# Nanobody variants against an MpsC domain protein

The target is the Na+-translocating membrane potential-generating system MpsC domain-containing protein from the Terrabacteria group.

Target sequence: MGDSKRGRELQFANLVRSYRKNHIGKGPEKIKITFSGNWAIAHMSGNLSPVERFIASSEQGRMMIWQARTHMIKELYSQTRPKEMEELVGAKFVQLFTDINVEKDETVSVFVFDRPIDGSDTMHTI

Starting nanobody sequence: EVQLVESGGGLVQPGGSLRLSCAASGFSESDIGTGWFRQAPGQEREFVAAILILTGFTDYSDSAEGRFTISRDNAKNTVYLQMNSLKPEDTGVYFCARRFLDDSYDRFSVWGQGTQVTVSS

The two are predicted to dock like this:
Amino acid sequence: MGDSKRGRELQFANLVRSYRKNHIGKGPEKIKITFSGNWAIAHMSGNLSPVERFIASSEQGRMMIWQARTHMIKELYSQTRPKEMEELVGAKFVQLFTDINVEKDETVSVFVFDRPIDGSDTMHTI
Amino acid sequence: EVQLVESGGGLVQPGGSLRLSCAASGFSESDIGTGWFRQAPGQEREFVAAILILTGFTDYSDSAEGRFTISRDNAKNTVYLQMNSLKPEDTGVYFCARRFLDDSYDRFSVWGQGTQVTVSS
């Protein structure tokens, strides 16, 4: 017996890792996905590259990283629908909320979908 | 419009194997996956396995996990169900169904005619 929701959460995490690696060059070292209602909530840590960690030693550097890791990532998802994520959860993507604590290297992102995605039996409805 | 044709059913001894095929014709932009269901006489259809079109992610019922494998060949627009270690309880008509991402719900809405699988000595 598998928990269909848990299995889809793990697979969603892999999609997030691939997206970040492909578009930014590095995925998070740790990621956990939780589905709740219309939301896929991602908790990520270990996001920063060695160059970003060096830059983050100053307040100005942290602000630049924050802008890149929030504004630019939201813009990227608004320009390219994440079809694989939509397919996996059976719902259409609406928008992304995301923020990073640069000093702790911790990101929270919320992928918003147009209908609930947290049901256990979404693959089984006849 | 999408149409589905199952094949590969038959009579097999307990412990045997069968490979079912679900050939699809036509295409819909809202297609997201193919599932297999089965129905024994006097019972409701039950979910067996499903596979998504783009990602290839799979889901299995408890009874299928570990014994059955769903796979796809996108070039042939065909989905397969490899059934190993078959038991008499697996006997029934096997249907494939196409799942669509529609505005209103997330369910299977196009079905094939079914193929009979019989597991007996």

Every structure and outcome described here is a computational prediction, and none comes from an assay.

## Proline in place of Asp106

Problem: Asp106, in the binder's CDR3 loop, rests against target Gly90. What does proline do here?

Solution: It is expected to help. Proline leaves Gly90 and only grazes target Arg115 and Thr125, while binder Asp62 and Arg99 lose contact with target Met1 and Met123, respectively. These contacts do not explain the gain, though proline may stiffen the loop. This variant becomes the parent, the design on which further changes are made.

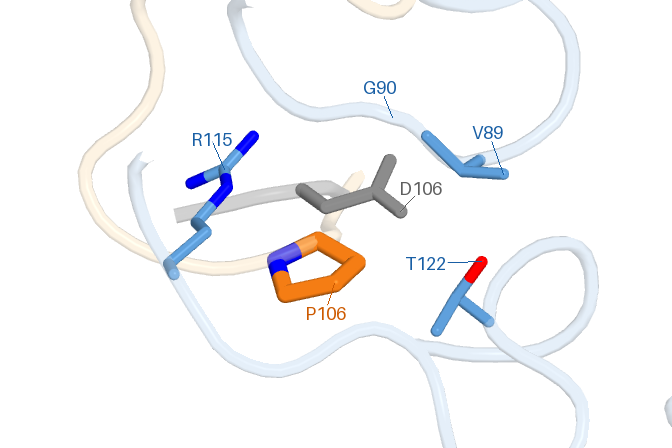
Proline (orange) in place of Asp106 (gray), with target Gly90, Arg115 and Thr122 in blue. Here and below, any dashes link polar atoms that lie close in one sampled model; the text follows the consensus of the predictions, so the two can differ.

## Aspartate in place of Arg107

Problem: Does reversing the charge at CDR3 position 107 matter?

Solution: Predicted binding is about the same, so the parent stays. Arginine only brushes target Thr125 and Ile126, and aspartate makes no lasting contact, which suggests a peripheral position.

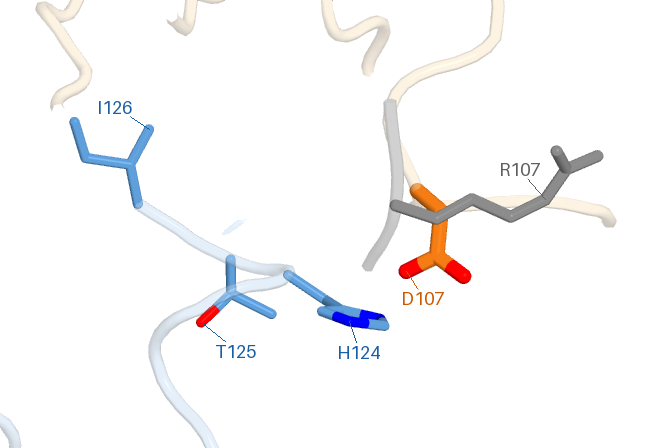
Aspartate in place of Arg107, with target His124, Thr125 and Ile126.

## Asparagine in place of Leu52, threonine in place of Ser104

Problem: What follows when CDR2 takes asparagine at 52 and CDR3 takes threonine at 104?

Solution: The variant is a far poorer predicted binder, with no reliable placement on the target. In the parent, Leu52 nestles against target Glu87, Leu88 and Met123, and Ser104 makes a backbone hydrogen bond to target Arg115. A polar amide probably suits leucine's largely greasy site badly, but the two changes are not separated.

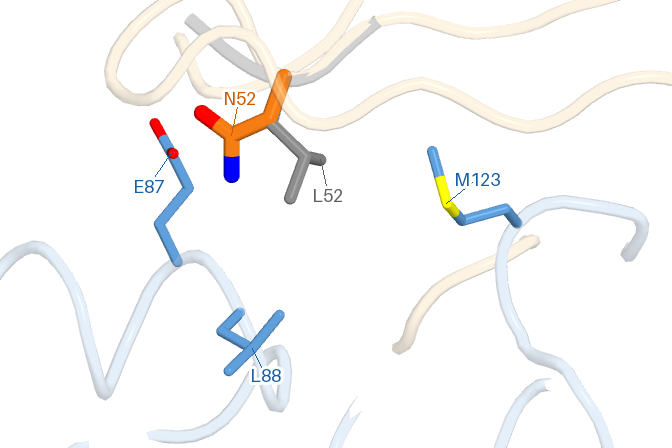
Asparagine in place of Leu52, laid onto the parent's pose beside target Glu87, Leu88 and Met123.

## Phenylalanine in place of Leu52, glutamine in place of Arg99

Problem: Suppose binder position 52 turns aromatic while CDR3 position 99 loses its charge. What happens?

Solution: The pair is expected to hurt greatly, and no dependable pose emerges. The ring may crowd the site that leucine fills, and glutamine may fall short of target Thr122, whose backbone accepts a hydrogen bond from Arg99. Either change could be responsible.

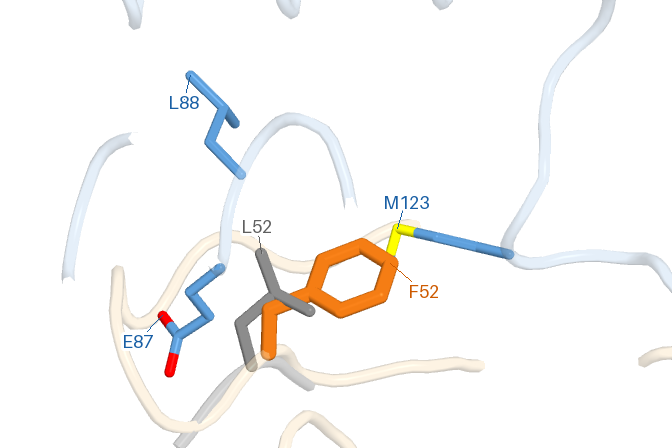
Phenylalanine in place of Leu52, laid onto the parent's pose beside target Glu87, Leu88 and Met123.

## Serine in place of Arg99

Problem: How does the binder fare with serine at 99 as its only change?

Solution: It is a much poorer predicted binder, and its position on the target becomes uncertain. Serine is presumably too short to replace arginine's packing and hydrogen bond at target Thr122. This time the loss traces to position 99 alone.

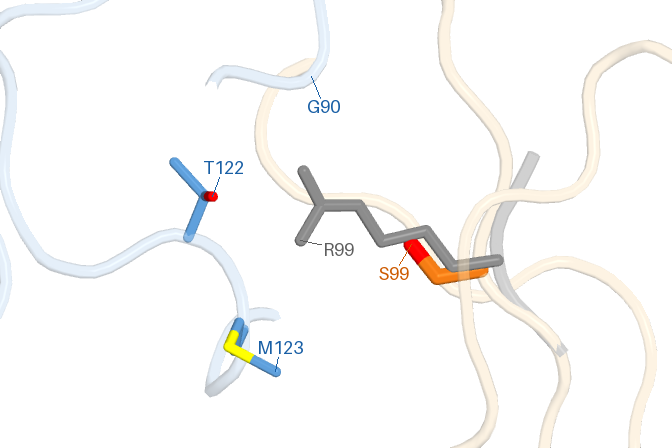
Serine in place of Arg99, laid onto the parent's pose beside target Gly90, Thr122 and Met123.

## Methionine in place of Phe57, arginine in place of Asp102

Problem: What comes of a flexible chain at CDR2 position 57 and a reversed charge at CDR3 position 102?

Solution: Together they are expected to hurt, and the new contacts cannot be read reliably. In the parent, Phe57 leans on target Gln11, and Asp102 just reaches target Lys92. Losing the flat ring could cost packing, or arginine could repel the lysine.

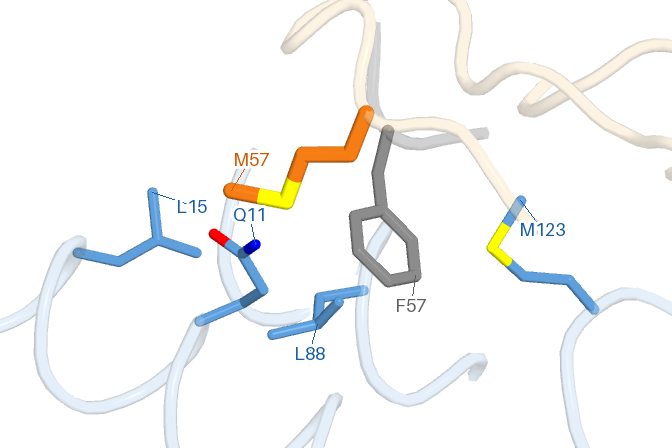
Methionine in place of Phe57, with target Gln11, Leu15, Leu88 and Met123.

## Asparagine in place of Leu54

Problem: Leu54, in CDR2, lies against target Lys83 and Glu87. How does a polar side chain do among these charged neighbours?

Solution: The modelled interface deteriorates. Asparagine keeps the backbone hydrogen bond to Glu87 and adds one through its side chain, but loses Lys83. Binder Trp111 also parts from target Ile126. Charged residues have nonpolar stems, and covering them seems worth more here than another hydrogen bond.

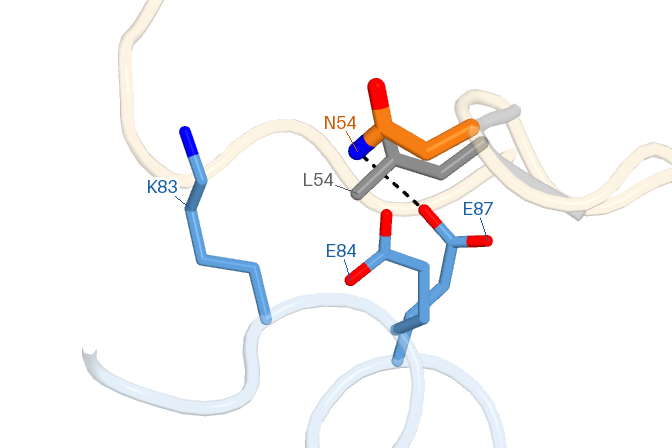
Asparagine in place of Leu54, with target Lys83, Glu84 and Glu87.

## Histidine in place of Ile32

Problem: Ile32, in CDR1, also touches target Glu87. What is the effect of histidine?

Solution: The change is expected to hurt. Histidine still sits against Glu87, so the contacts offer no clear reason. Its polar ring may fit less snugly than branched isoleucine.

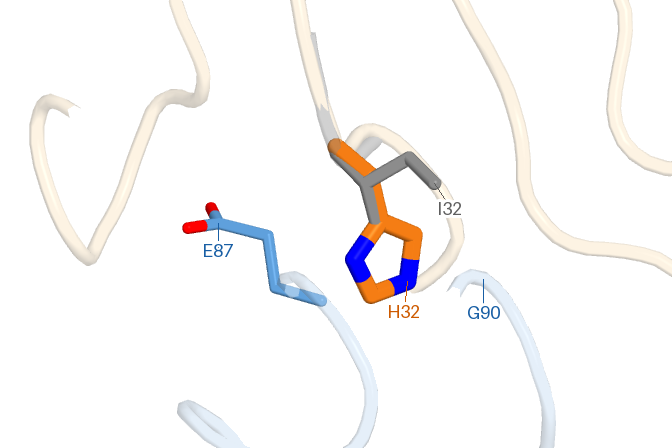
Histidine in place of Ile32, with target Glu87 and Gly90.

## Lysine in place of Thr55

Problem: CDR2 position 55 faces target Glu84 and Glu87. What does a positive charge bring?

Solution: It gives a poorer predicted binder, without a trustworthy pose. Threonine rests on Glu84 and hydrogen-bonds to Glu87 through both backbone and side chain. A long, mobile lysine probably cannot reproduce that close geometry, despite its complementary charge.

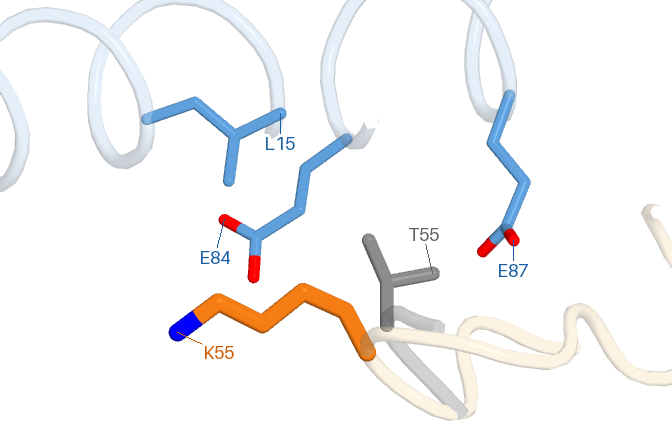
Lysine in place of Thr55, with target Leu15, Glu84 and Glu87.

## Glutamate in place of Leu54, serine in place of Pro106

Problem: What if the binder carries an acid at 54 and serine at 106?

Solution: The combination is expected to hurt badly, and the binder finds no settled placement. Glutamate may be repelled by target Glu87, against which leucine packs. Serine replaces a proline that scarcely meets target Arg115 and Thr125 but may brace CDR3. Their separate shares are unknown.

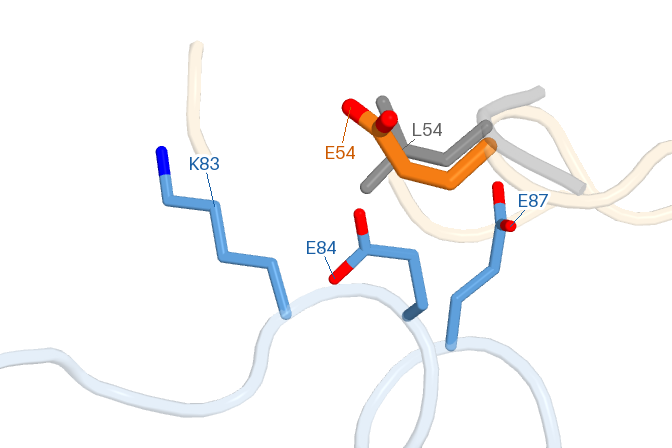
Glutamate in place of Leu54, with target Lys83, Glu84 and Glu87.

## Tyrosine in place of both Phe57 and Phe108

Problem: One ring in CDR2 and another in CDR3 each acquire a hydroxyl. How much difference does that make?

Solution: The modelled interface improves greatly, and this variant becomes the parent. Where Phe57 meets target Gln11, Tyr57 also reaches Gly7, Arg8, Leu88 and Met123. Where Phe108 rests on target Met123, Tyr108 hydrogen-bonds to that residue's backbone and lies against target Thr125.

Binder Phe47 and Thr55 also gain contact with target Met123 and Leu15, respectively. Tyrosine plausibly suits these partly polar sites by combining a ring with a polar tip, though neither change can be credited alone.

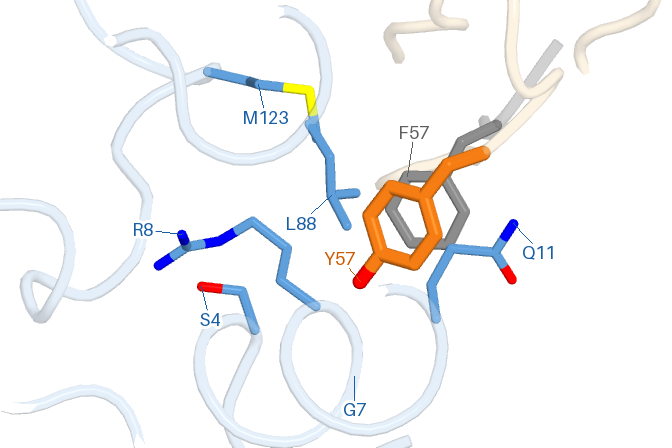
Tyrosine in place of Phe57, with target Gly7, Arg8, Gln11, Leu88 and Met123.

## Methionine in place of Leu52, phenylalanine in place of Tyr57

Problem: With Tyr108 retained, what happens when CDR2 takes methionine at 52 and returns to phenylalanine at 57?

Solution: The modelled interface deteriorates sharply. Met52 keeps target Glu87 and Met123 but loses Leu88. Phe57 keeps target Gln11 and Leu88 but loses Gly7, Arg8 and Met123. Packing thins at both positions, so both may contribute.

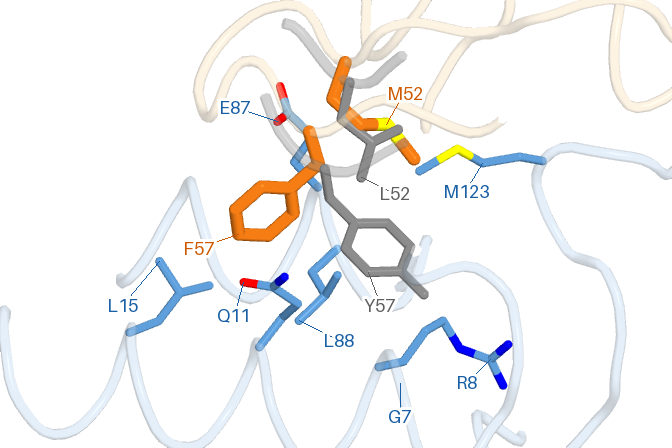
Methionine in place of Leu52 and phenylalanine in place of Tyr57, with target Arg8, Gln11, Glu87, Leu88 and Met123.

## Glycine in place of Tyr105

Problem: Tyr105, in CDR3, lies against target Arg115. What does removing its side chain do?

Solution: The result is a better predicted binder and becomes the parent. Glycine hardly reaches Arg115, and binder Pro106 loses its contact there, but binder Asp103 gains a backbone hydrogen bond to that arginine. Glycine's flexibility may let the loop adopt the shape this bond needs.

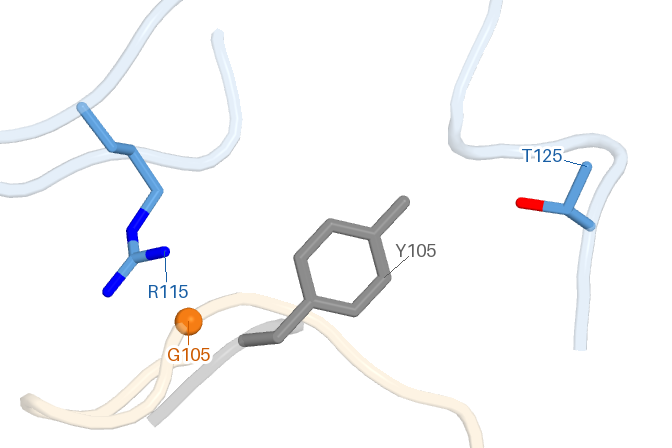
Glycine in place of Tyr105, with target Arg115 and Thr125.

## Phenylalanine in place of Ile32

Problem: How does a larger nonpolar side chain fare at CDR1 position 32?

Solution: It is expected to hurt. Phenylalanine keeps target Glu87 and adds Glu86, and binder Tyr57 gains a hydrogen bond to the backbone of target Arg8, so the contacts leave the loss unexplained. Taken with histidine, the result suggests that rings fit this position less well.

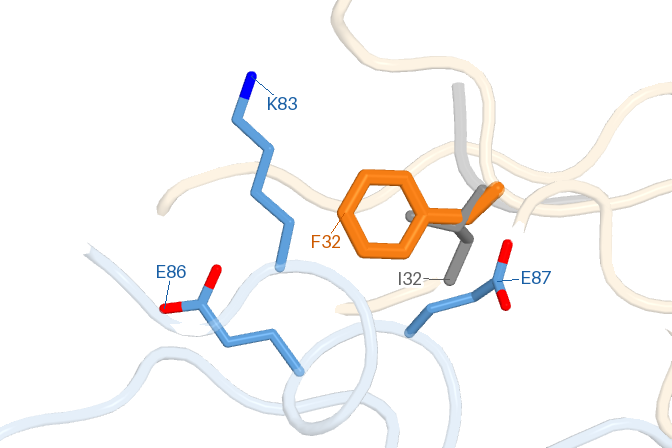
Phenylalanine in place of Ile32, with target Lys83, Glu86 and Glu87.

## Serine in place of Asp102

Problem: What happens when CDR3 position 102 becomes small and neutral?

Solution: Predicted binding is essentially unchanged, and the parent stays. Both side chains merely skim target Lys92. Binder Asp103 gains a salt bridge to that lysine, and binder Tyr57 a hydrogen bond to the backbone of target Arg8, with no evident net benefit.

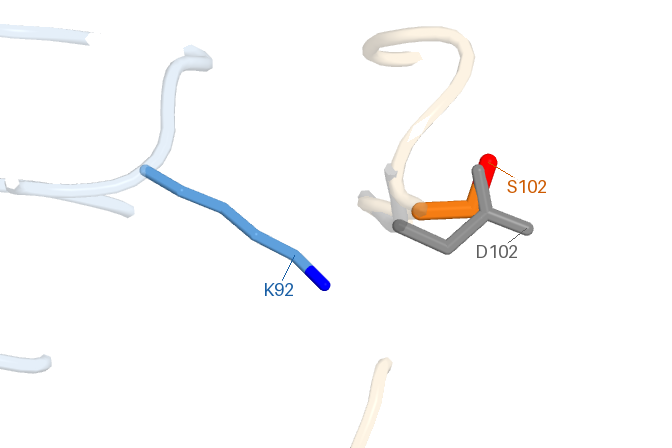
Serine in place of Asp102, with target Lys92.

## What this target wants from a binder

The best variant of the series carries tyrosine in place of Phe57 and Phe108, glycine in place of Tyr105, and proline in place of Asp106. It is a far better predicted binder than the start, with a confidently modelled interface.

Its sequence: EVQLVESGGGLVQPGGSLRLSCAASGFSESDIGTGWFRQAPGQEREFVAAILILTGYTDYSDSAEGRFTISRDNAKNTVYLQMNSLKPEDTGVYFCARRFLDDSGPRYSVWGQGTQVTVSS

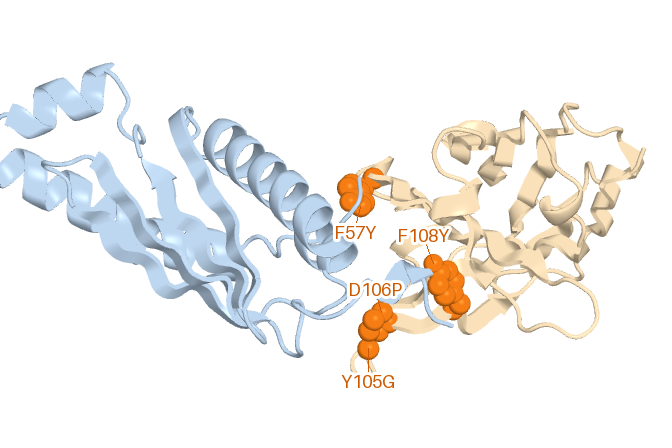
The whole final complex, with the target pale blue, the binder pale orange and the changed side chains as orange spheres.

Around target Glu87, the predictions favor aliphatic side chains at binder positions 32, 52 and 54, together with hydrogen bonds from Thr55 and the CDR2 backbone. At target Thr122 and Met123, they favor side chains that can reach and hydrogen-bond to the backbone, as binder Arg99 and Tyr108 do. Tyr108 is favored jointly with binder Tyr57, which spans target Gln11, Leu88 and Met123.

In CDR3, they favor Gly105 and Pro106, perhaps for loop shape, and tolerate serine at 102 or aspartate at 107. Binder Leu101 covers target Gly90 to Lys92, and framework Phe37, Phe47 and Trp111 meet the target's C-terminal end, though no variant tests these positions.

The predictions disfavor rings at binder position 32, polar residues at 54, lysine at 55 and a short side chain at 99. Every variant that replaces Leu52 also fares much worse, although always with a second change. Against this target, an added contact or a complementary charge is not enough by itself to improve predicted binding.